Interviewer: The target is a cysteine-rich secretory protein family protein from Chloroflexota. Its site mixes small hydrophobic side chains with acidic ones, across helices and a loop. How does a nanobody cover the greasy parts without leaving buried charges unpaired?

The target sequence is: MPAAVSQPREFVSVEDRAVELLAAMNAARAQAGLEPLTWDSDLAAVALARAGDLIEHDYFDHYGPDGRSAFSELAARGIRYGLAGENLARNNYAEAKTVQAAFQGLMGSPGHRANILEPRFSRVGVAAVRAGRVWLYVTIFTD

The starting nanobody is: DVQLQASGGGSVQAGGSLRLSCVASQNINIGFIMGWYRQVPGSQRERVALIGSGLTRYAGSVEGRFTISRDNAKNSIYLQMNNLKPEDSAVYYCRAFNLGTYWGQGTQVTVSS

Here is the predicted structure of the unmutated complex.
Amino acid sequence: MPAAVSQPREFVSVEDRAVELLAAMNAARAQAGLEPLTWDSDLAAVALARAGDLIEHDYFDHYGPDGRSAFSELAARGIRYGLAGENLARNNYAEAKTVQAAFQGLMGSPGHRANILEPRFSRVGVAAVRAGRVWLYVTIFTD
Amino acid sequence: DVQLQASGGGSVQAGGSLRLSCVASQNINIGFIMGWYRQVPGSQRERVALIGSGLTRYAGSVEGRFTISRDNAKNSIYLQMNNLKPEDSAVYYCRAFNLGTYWGQGTQVTVSS
């Protein structure tokens, strides 16, 4: 039986918010004595695909209903890594405040903060998308 | 607490070149992304170019004509603007950001036909 599927949900990718989140993460890394993460376009594409999947299938988790994840997406794209991680953030703040809120929430979560401050990570991709009043941030880290 | 000083604006004929400079008051080589934005009266500031953390971006309207570069030793970024067009006329602002955002004073670029 086909699953009941609502119409595809509209979302807009907003690169400025993604770049701002990257800058905030690198400020935190500098305070911790770590090298900055370097933007990687392939990882950003993974992050955007993940954001789309979260919105389209209405879930907020590292694993989708069918077992899809950042890791399966990395593998499907042939992206090699020794270590990988994913951070997710969601809020409904105004555009002027949404990045600060996402960053503060991520740093206040031990698992998300551990990814941001992981010394082995060197590459990063961020997607920032807006769906209705909701801002969604997906960050993909690798070595 | 980061202060930015932008310079290099001026008047030029279409097809000409200008080089904008932006000097930061302190070392900006770790954690900051920097960029150039421009604004025509009555419009929102628009992103022209960004540089930092392995990322370089250009607005589609300037790609191939403008080049952003960064000299960490001088705490500076530059915007080399070639083949200028009248629609490039605007006040240009530099920006540095990490957790917060810092803006420089504007420098006027005027391109006449």

Designer: Each step tests substitutions against the reference, the best design so far. All structures and binding effects here are computed, and none has been checked by experiment. Numbering is sequential along each chain, with no antibody scheme.

Interviewer: Binder I33, in CDR1, rests on target V19, L22 and A23. In CDR2, S53 touches target L22, hydrogen-bonds to N26 and pairs backbones with W39. Should I33F with S53V be considered a gain of binding?

Designer: No, it is predicted to lose binding. F33 keeps the same partners, while V53 retains the backbone bond but trades L22 and N26 for target P36 and T38. Either substitution could be responsible.

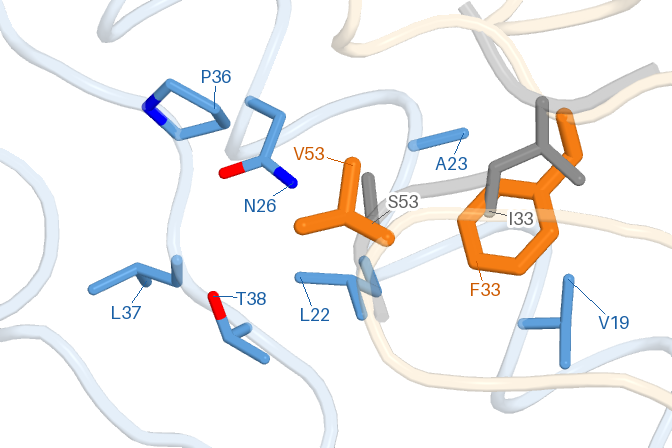
S53V and I33F near target V19, L22 and N26, with old side chains gray, new ones orange and target residues blue. Each close-up shows one of several predicted models, with close polar atoms joined by dashes; the text goes by what most predictions agree on, which may be fewer bonds.

Interviewer: Binder R57 forms a salt bridge with target E15, and R95 in CDR3 with target E20. How would you classify R57K with R95H?

Designer: As strongly affinity-reducing, by prediction. K57 keeps its bridge, but H95 has no stable partner. Histidine is shorter and mostly uncharged, which makes it the likelier cause, though it isn't tested alone.

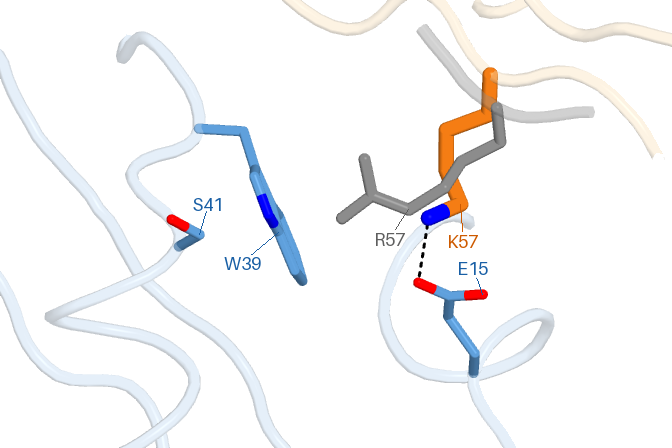
R57K beside target E15, W39 and S41.

Interviewer: Binder L55, in CDR2, lies against target W39. Would L55V, with R57F replacing the arginine at target E15, be a step backward?

Designer: Yes, modelled binding worsens. The nanobody docks differently, with V55 on target A44 and L48, and F57 on A45, A49 and R77. The old pair may help fix its orientation.

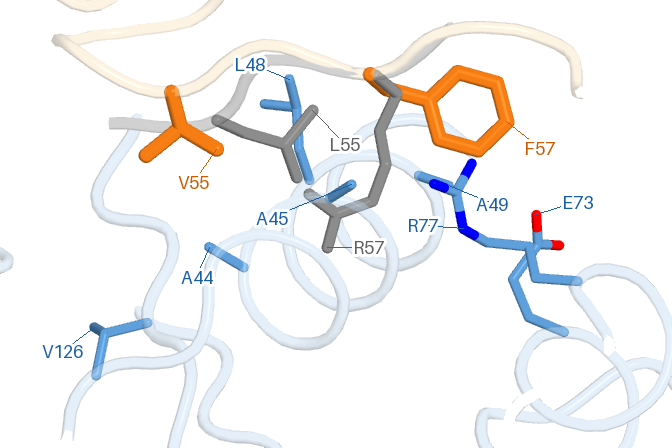
L55V and R57F near target A44, L48 and R77, with the old binder laid onto the new pose.

Interviewer: Binder G31 only grazes target A23, N26 and A27, and G100 has no lasting contact. Does G31Y with G100E gain binding?

Designer: Yes, a gain is predicted, and this becomes the reference. Y31 lies against target N26, A30 and P36 and hydrogen-bonds to the L34 backbone. E100 finds no steady partner, so the ring filling empty space is the plausible, though unisolated, explanation.

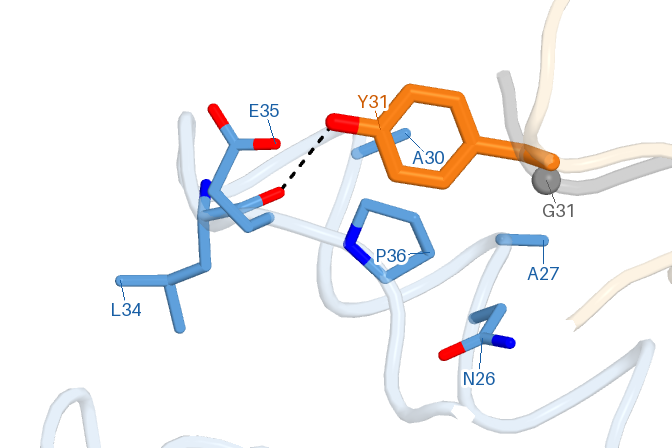
G31Y among target N26, A30, L34 and P36.

Interviewer: Back to binder S53, beside target L22, N26 and W39. Is S53H affinity-enhancing, affinity-reducing or neutral?

Designer: Neutral in the prediction, so serine stays. H53 preserves those contacts, hydrogen bonds included, and also reaches target A23. The extra surface apparently adds little.

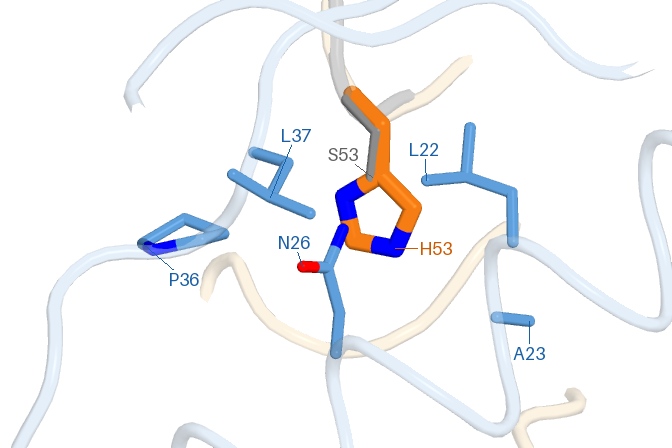
S53H near target L22, A23 and N26.

Interviewer: In this reference, binder I30 touches target P36, and N98 touches target A27. Would I30M with N98K set the binder back?

Designer: Yes, computed binding worsens sharply. M30 loses steady contact, while K98 keeps A27 and adds a backbone bond to target A24. Binder R95 also ends up near target R17, a possible repulsion, but the contacts don't clearly explain so large a loss.

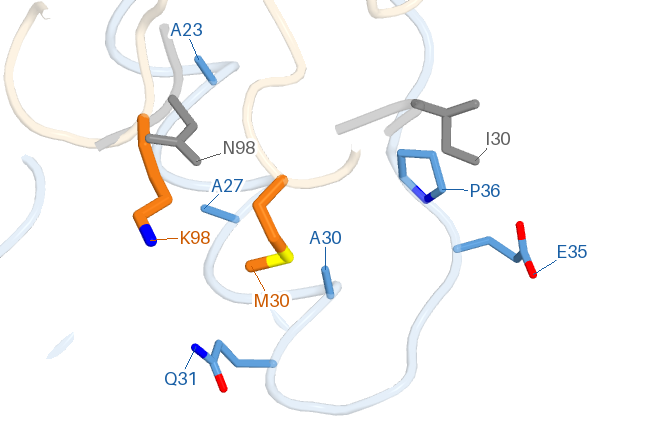
N98K and I30M with target A27, A30 and P36.

Interviewer: Binder G54 brushes target T38 and W39, while F97 covers target V19, E20 and A23. Is G54F with F97V a gain-of-binding variant?

Designer: No, a large loss is predicted. No reliable pose emerges, so there are no new contacts to interpret. Added bulk at 54 or lost coverage at 97 could each contribute.

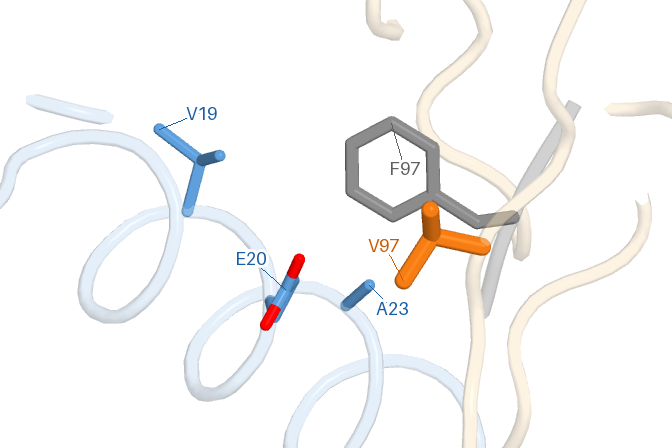
F97V with target V19, E20 and A23.

Interviewer: How does S53N classify, replacing the binder serine that meets target L22, N26 and W39?

Designer: As neutral for expected affinity, leaving the reference unchanged. Asparagine reproduces the serine's contacts, suggesting that several polar side chains serve about equally here.

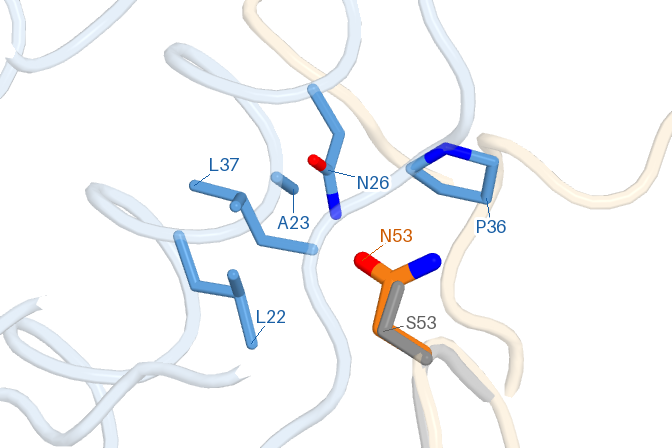
S53N beside target L22 and N26.

Interviewer: Would I30R with S53P be a step backward? It changes the binder isoleucine on target P36 and that same serine.

Designer: No, a predicted step forward, and both carry into the reference. R30 keeps P36 and forms a salt bridge with target E35. P53 gives up L22 and N26 but retains the W39 backbone bond. The new charge pair may help, as may proline stiffening CDR2, but their shares can't be separated.

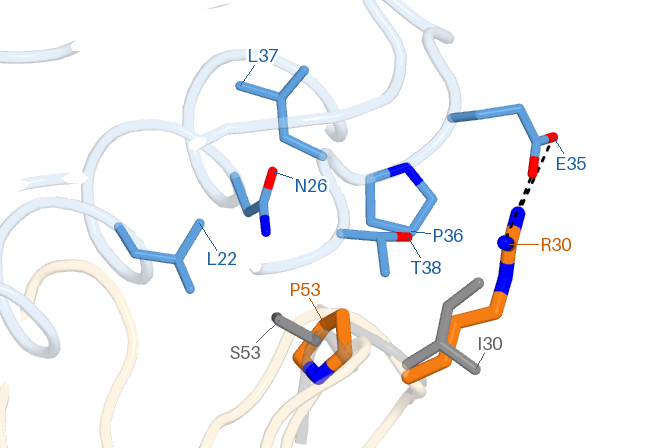
S53P and I30R near target N26, E35 and P36.

Interviewer: Binder G54 still skims target T38 and W39, and N98 rests on target A27. Should G54D with N98T count as a gain?

Designer: No, modelled binding falls steeply. D54 contacts target T38, and T98 hardly reaches A23. The bonds to target E35, L34 and W39 disappear, so a loosened hold on that loop probably outweighs new bonds to target D16.

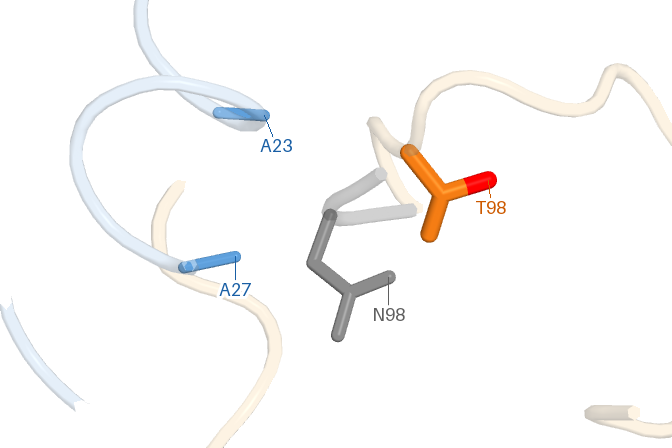
N98T next to target A23 and A27.

Interviewer: Binder L55 now sits against target V19 and W39. Which class does L55F fall into?

Designer: Affinity-reducing, according to the prediction. Phenylalanine has the same partners, so contacts alone don't explain it. A flat, rigid ring may fit less comfortably than branched leucine.

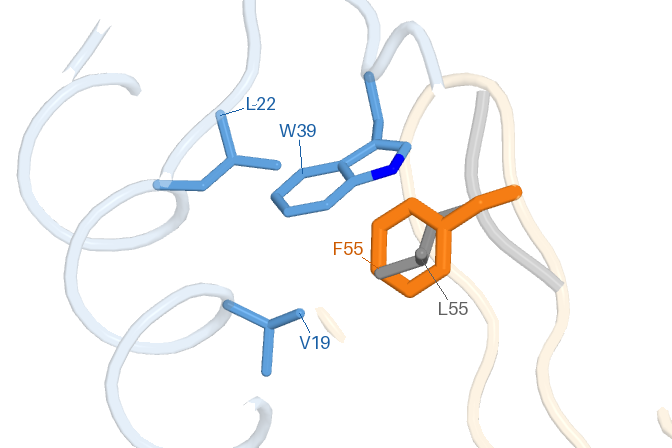
L55F among target V19, L22 and W39.

Interviewer: Would G54T alone be a setback, at the binder glycine bordering target T38 and W39?

Designer: Yes, predicted binding worsens greatly. The pose shifts, T54 meets target P36, and binder R30 and Y31 lose their bonds to the target loop. This turn may need glycine's small size, or backbone angles that other residues adopt poorly.

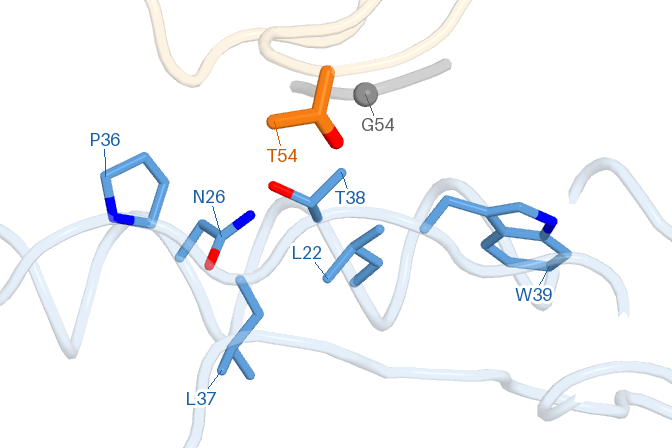
G54T near target P36, T38 and W39, with the old binder laid onto the new pose.

Interviewer: Binder I33 covers target V19, L22 and A23, and R57 pairs with target E15. Does I33L with R57V gain binding?

Designer: No, computed binding is about level, and the reference stands. In a shifted pose, L33 touches target V19, E20 and A23, and V57 touches V19. The bridges to target E15 and E35 go, as does the L34 bond, while binder P53 gains a backbone hydrogen bond to target N26. The new contacts may offset the losses.

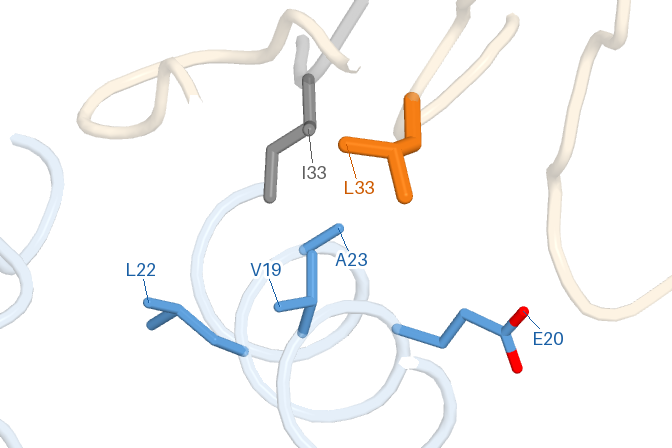
I33L with target V19, E20, L22 and A23.

Interviewer: Binder F97 spans target V19, E20 and A23. Is F97M enhancing, reducing or neutral?

Designer: Affinity-enhancing in the model, and it joins the reference. M97 itself touches only V19, but binder framework residue Y37 now contacts and hydrogen-bonds to target D16, and P53 meets target P36. Flexible methionine perhaps lets the surrounding interface settle better than the ring does.

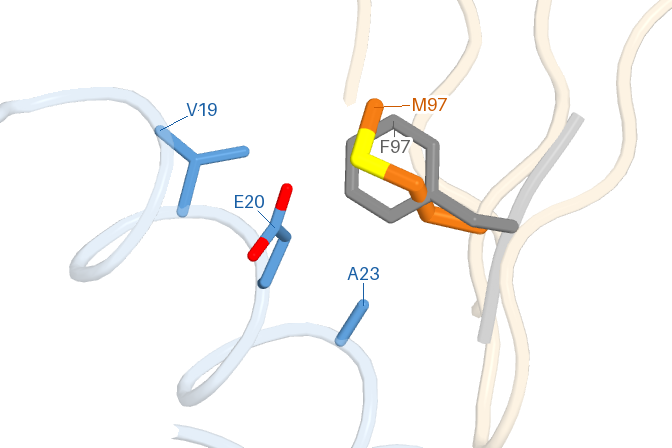
F97M beside target V19, E20 and A23.

Interviewer: Would G54R with R57L move the binder backward? It replaces the glycine near target T38 and W39 and the arginine paired with target E15.

Designer: Yes, binding is expected to be much weaker. R54 leans on T38, and L57 touches E15 without balancing its charge. Since an earlier variant tolerates losing R57, I suspect the glycine replacement more, though both may matter.

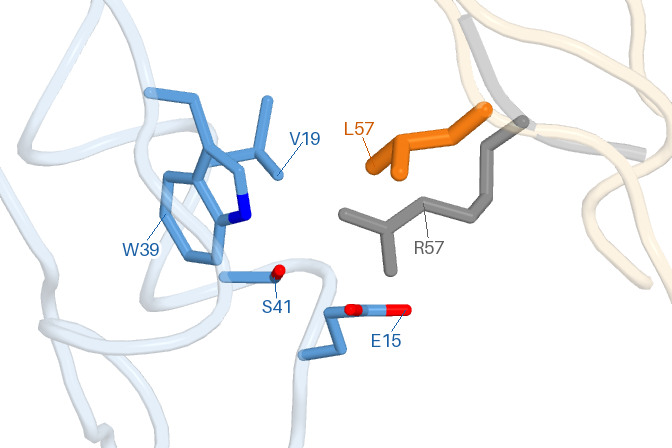
R57L near target E15, V19 and W39.

Interviewer: Binder R30 engages target E35 and P36, as does Y31, which also reaches target N26, A30 and L34. Is R30N with Y31N a gain of binding?

Designer: No, a loss is predicted. N30 only grazes P36, and N31 keeps just A30. Asparagine seems too short to replace the ring's coverage, and it has no charge to offer E35.

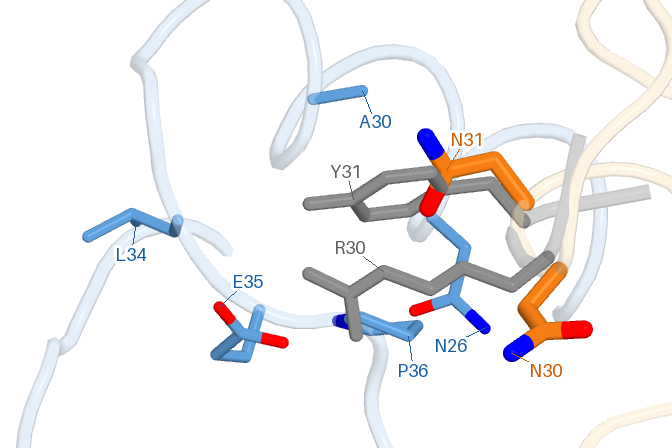
Y31N and R30N with target A30, L34, E35 and P36.

Interviewer: Which design comes out best overall?

Designer: The one carrying I30R, G31Y, S53P, F97M and G100E. It is predicted to bind far better than the start, with a confidently modelled interface.

Its sequence is: DVQLQASGGGSVQAGGSLRLSCVASQNINRYFIMGWYRQVPGSQRERVALIGPGLTRYAGSVEGRFTISRDNAKNSIYLQMNNLKPEDSAVYYCRAMNLETYWGQGTQVTVSS

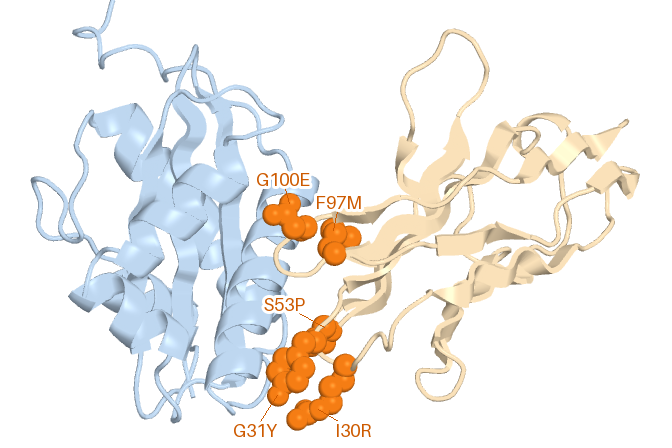
The whole final complex, target pale blue and binder pale orange, with side chains that differ from the start as orange spheres.

Interviewer: So what does this target want from a binder?

Designer: The predictions favor an aliphatic centre. Binder I33, L50, L55 and M97 gather around target V19, while L99 covers target A24, A27 and F103. Around that centre they favor arginines facing acids: binder R30 with target E35, R47 with E15 and D16, R95 with D16 and E20, and the apparently more replaceable R57 with E15. Binder Y37 adds a hydrogen bond to D16.

Along the target loop, they favor tyrosine at binder position 31, a backbone bond from 53 to target W39, and glycine at 54. Position 53 accepts serine, histidine, asparagine or proline, whereas every variant replacing G54 fares far worse. They also argue against phenylalanine at 55 and, from paired substitutions only, against histidine at 95, replacing N98, or shortening 30 and 31 together.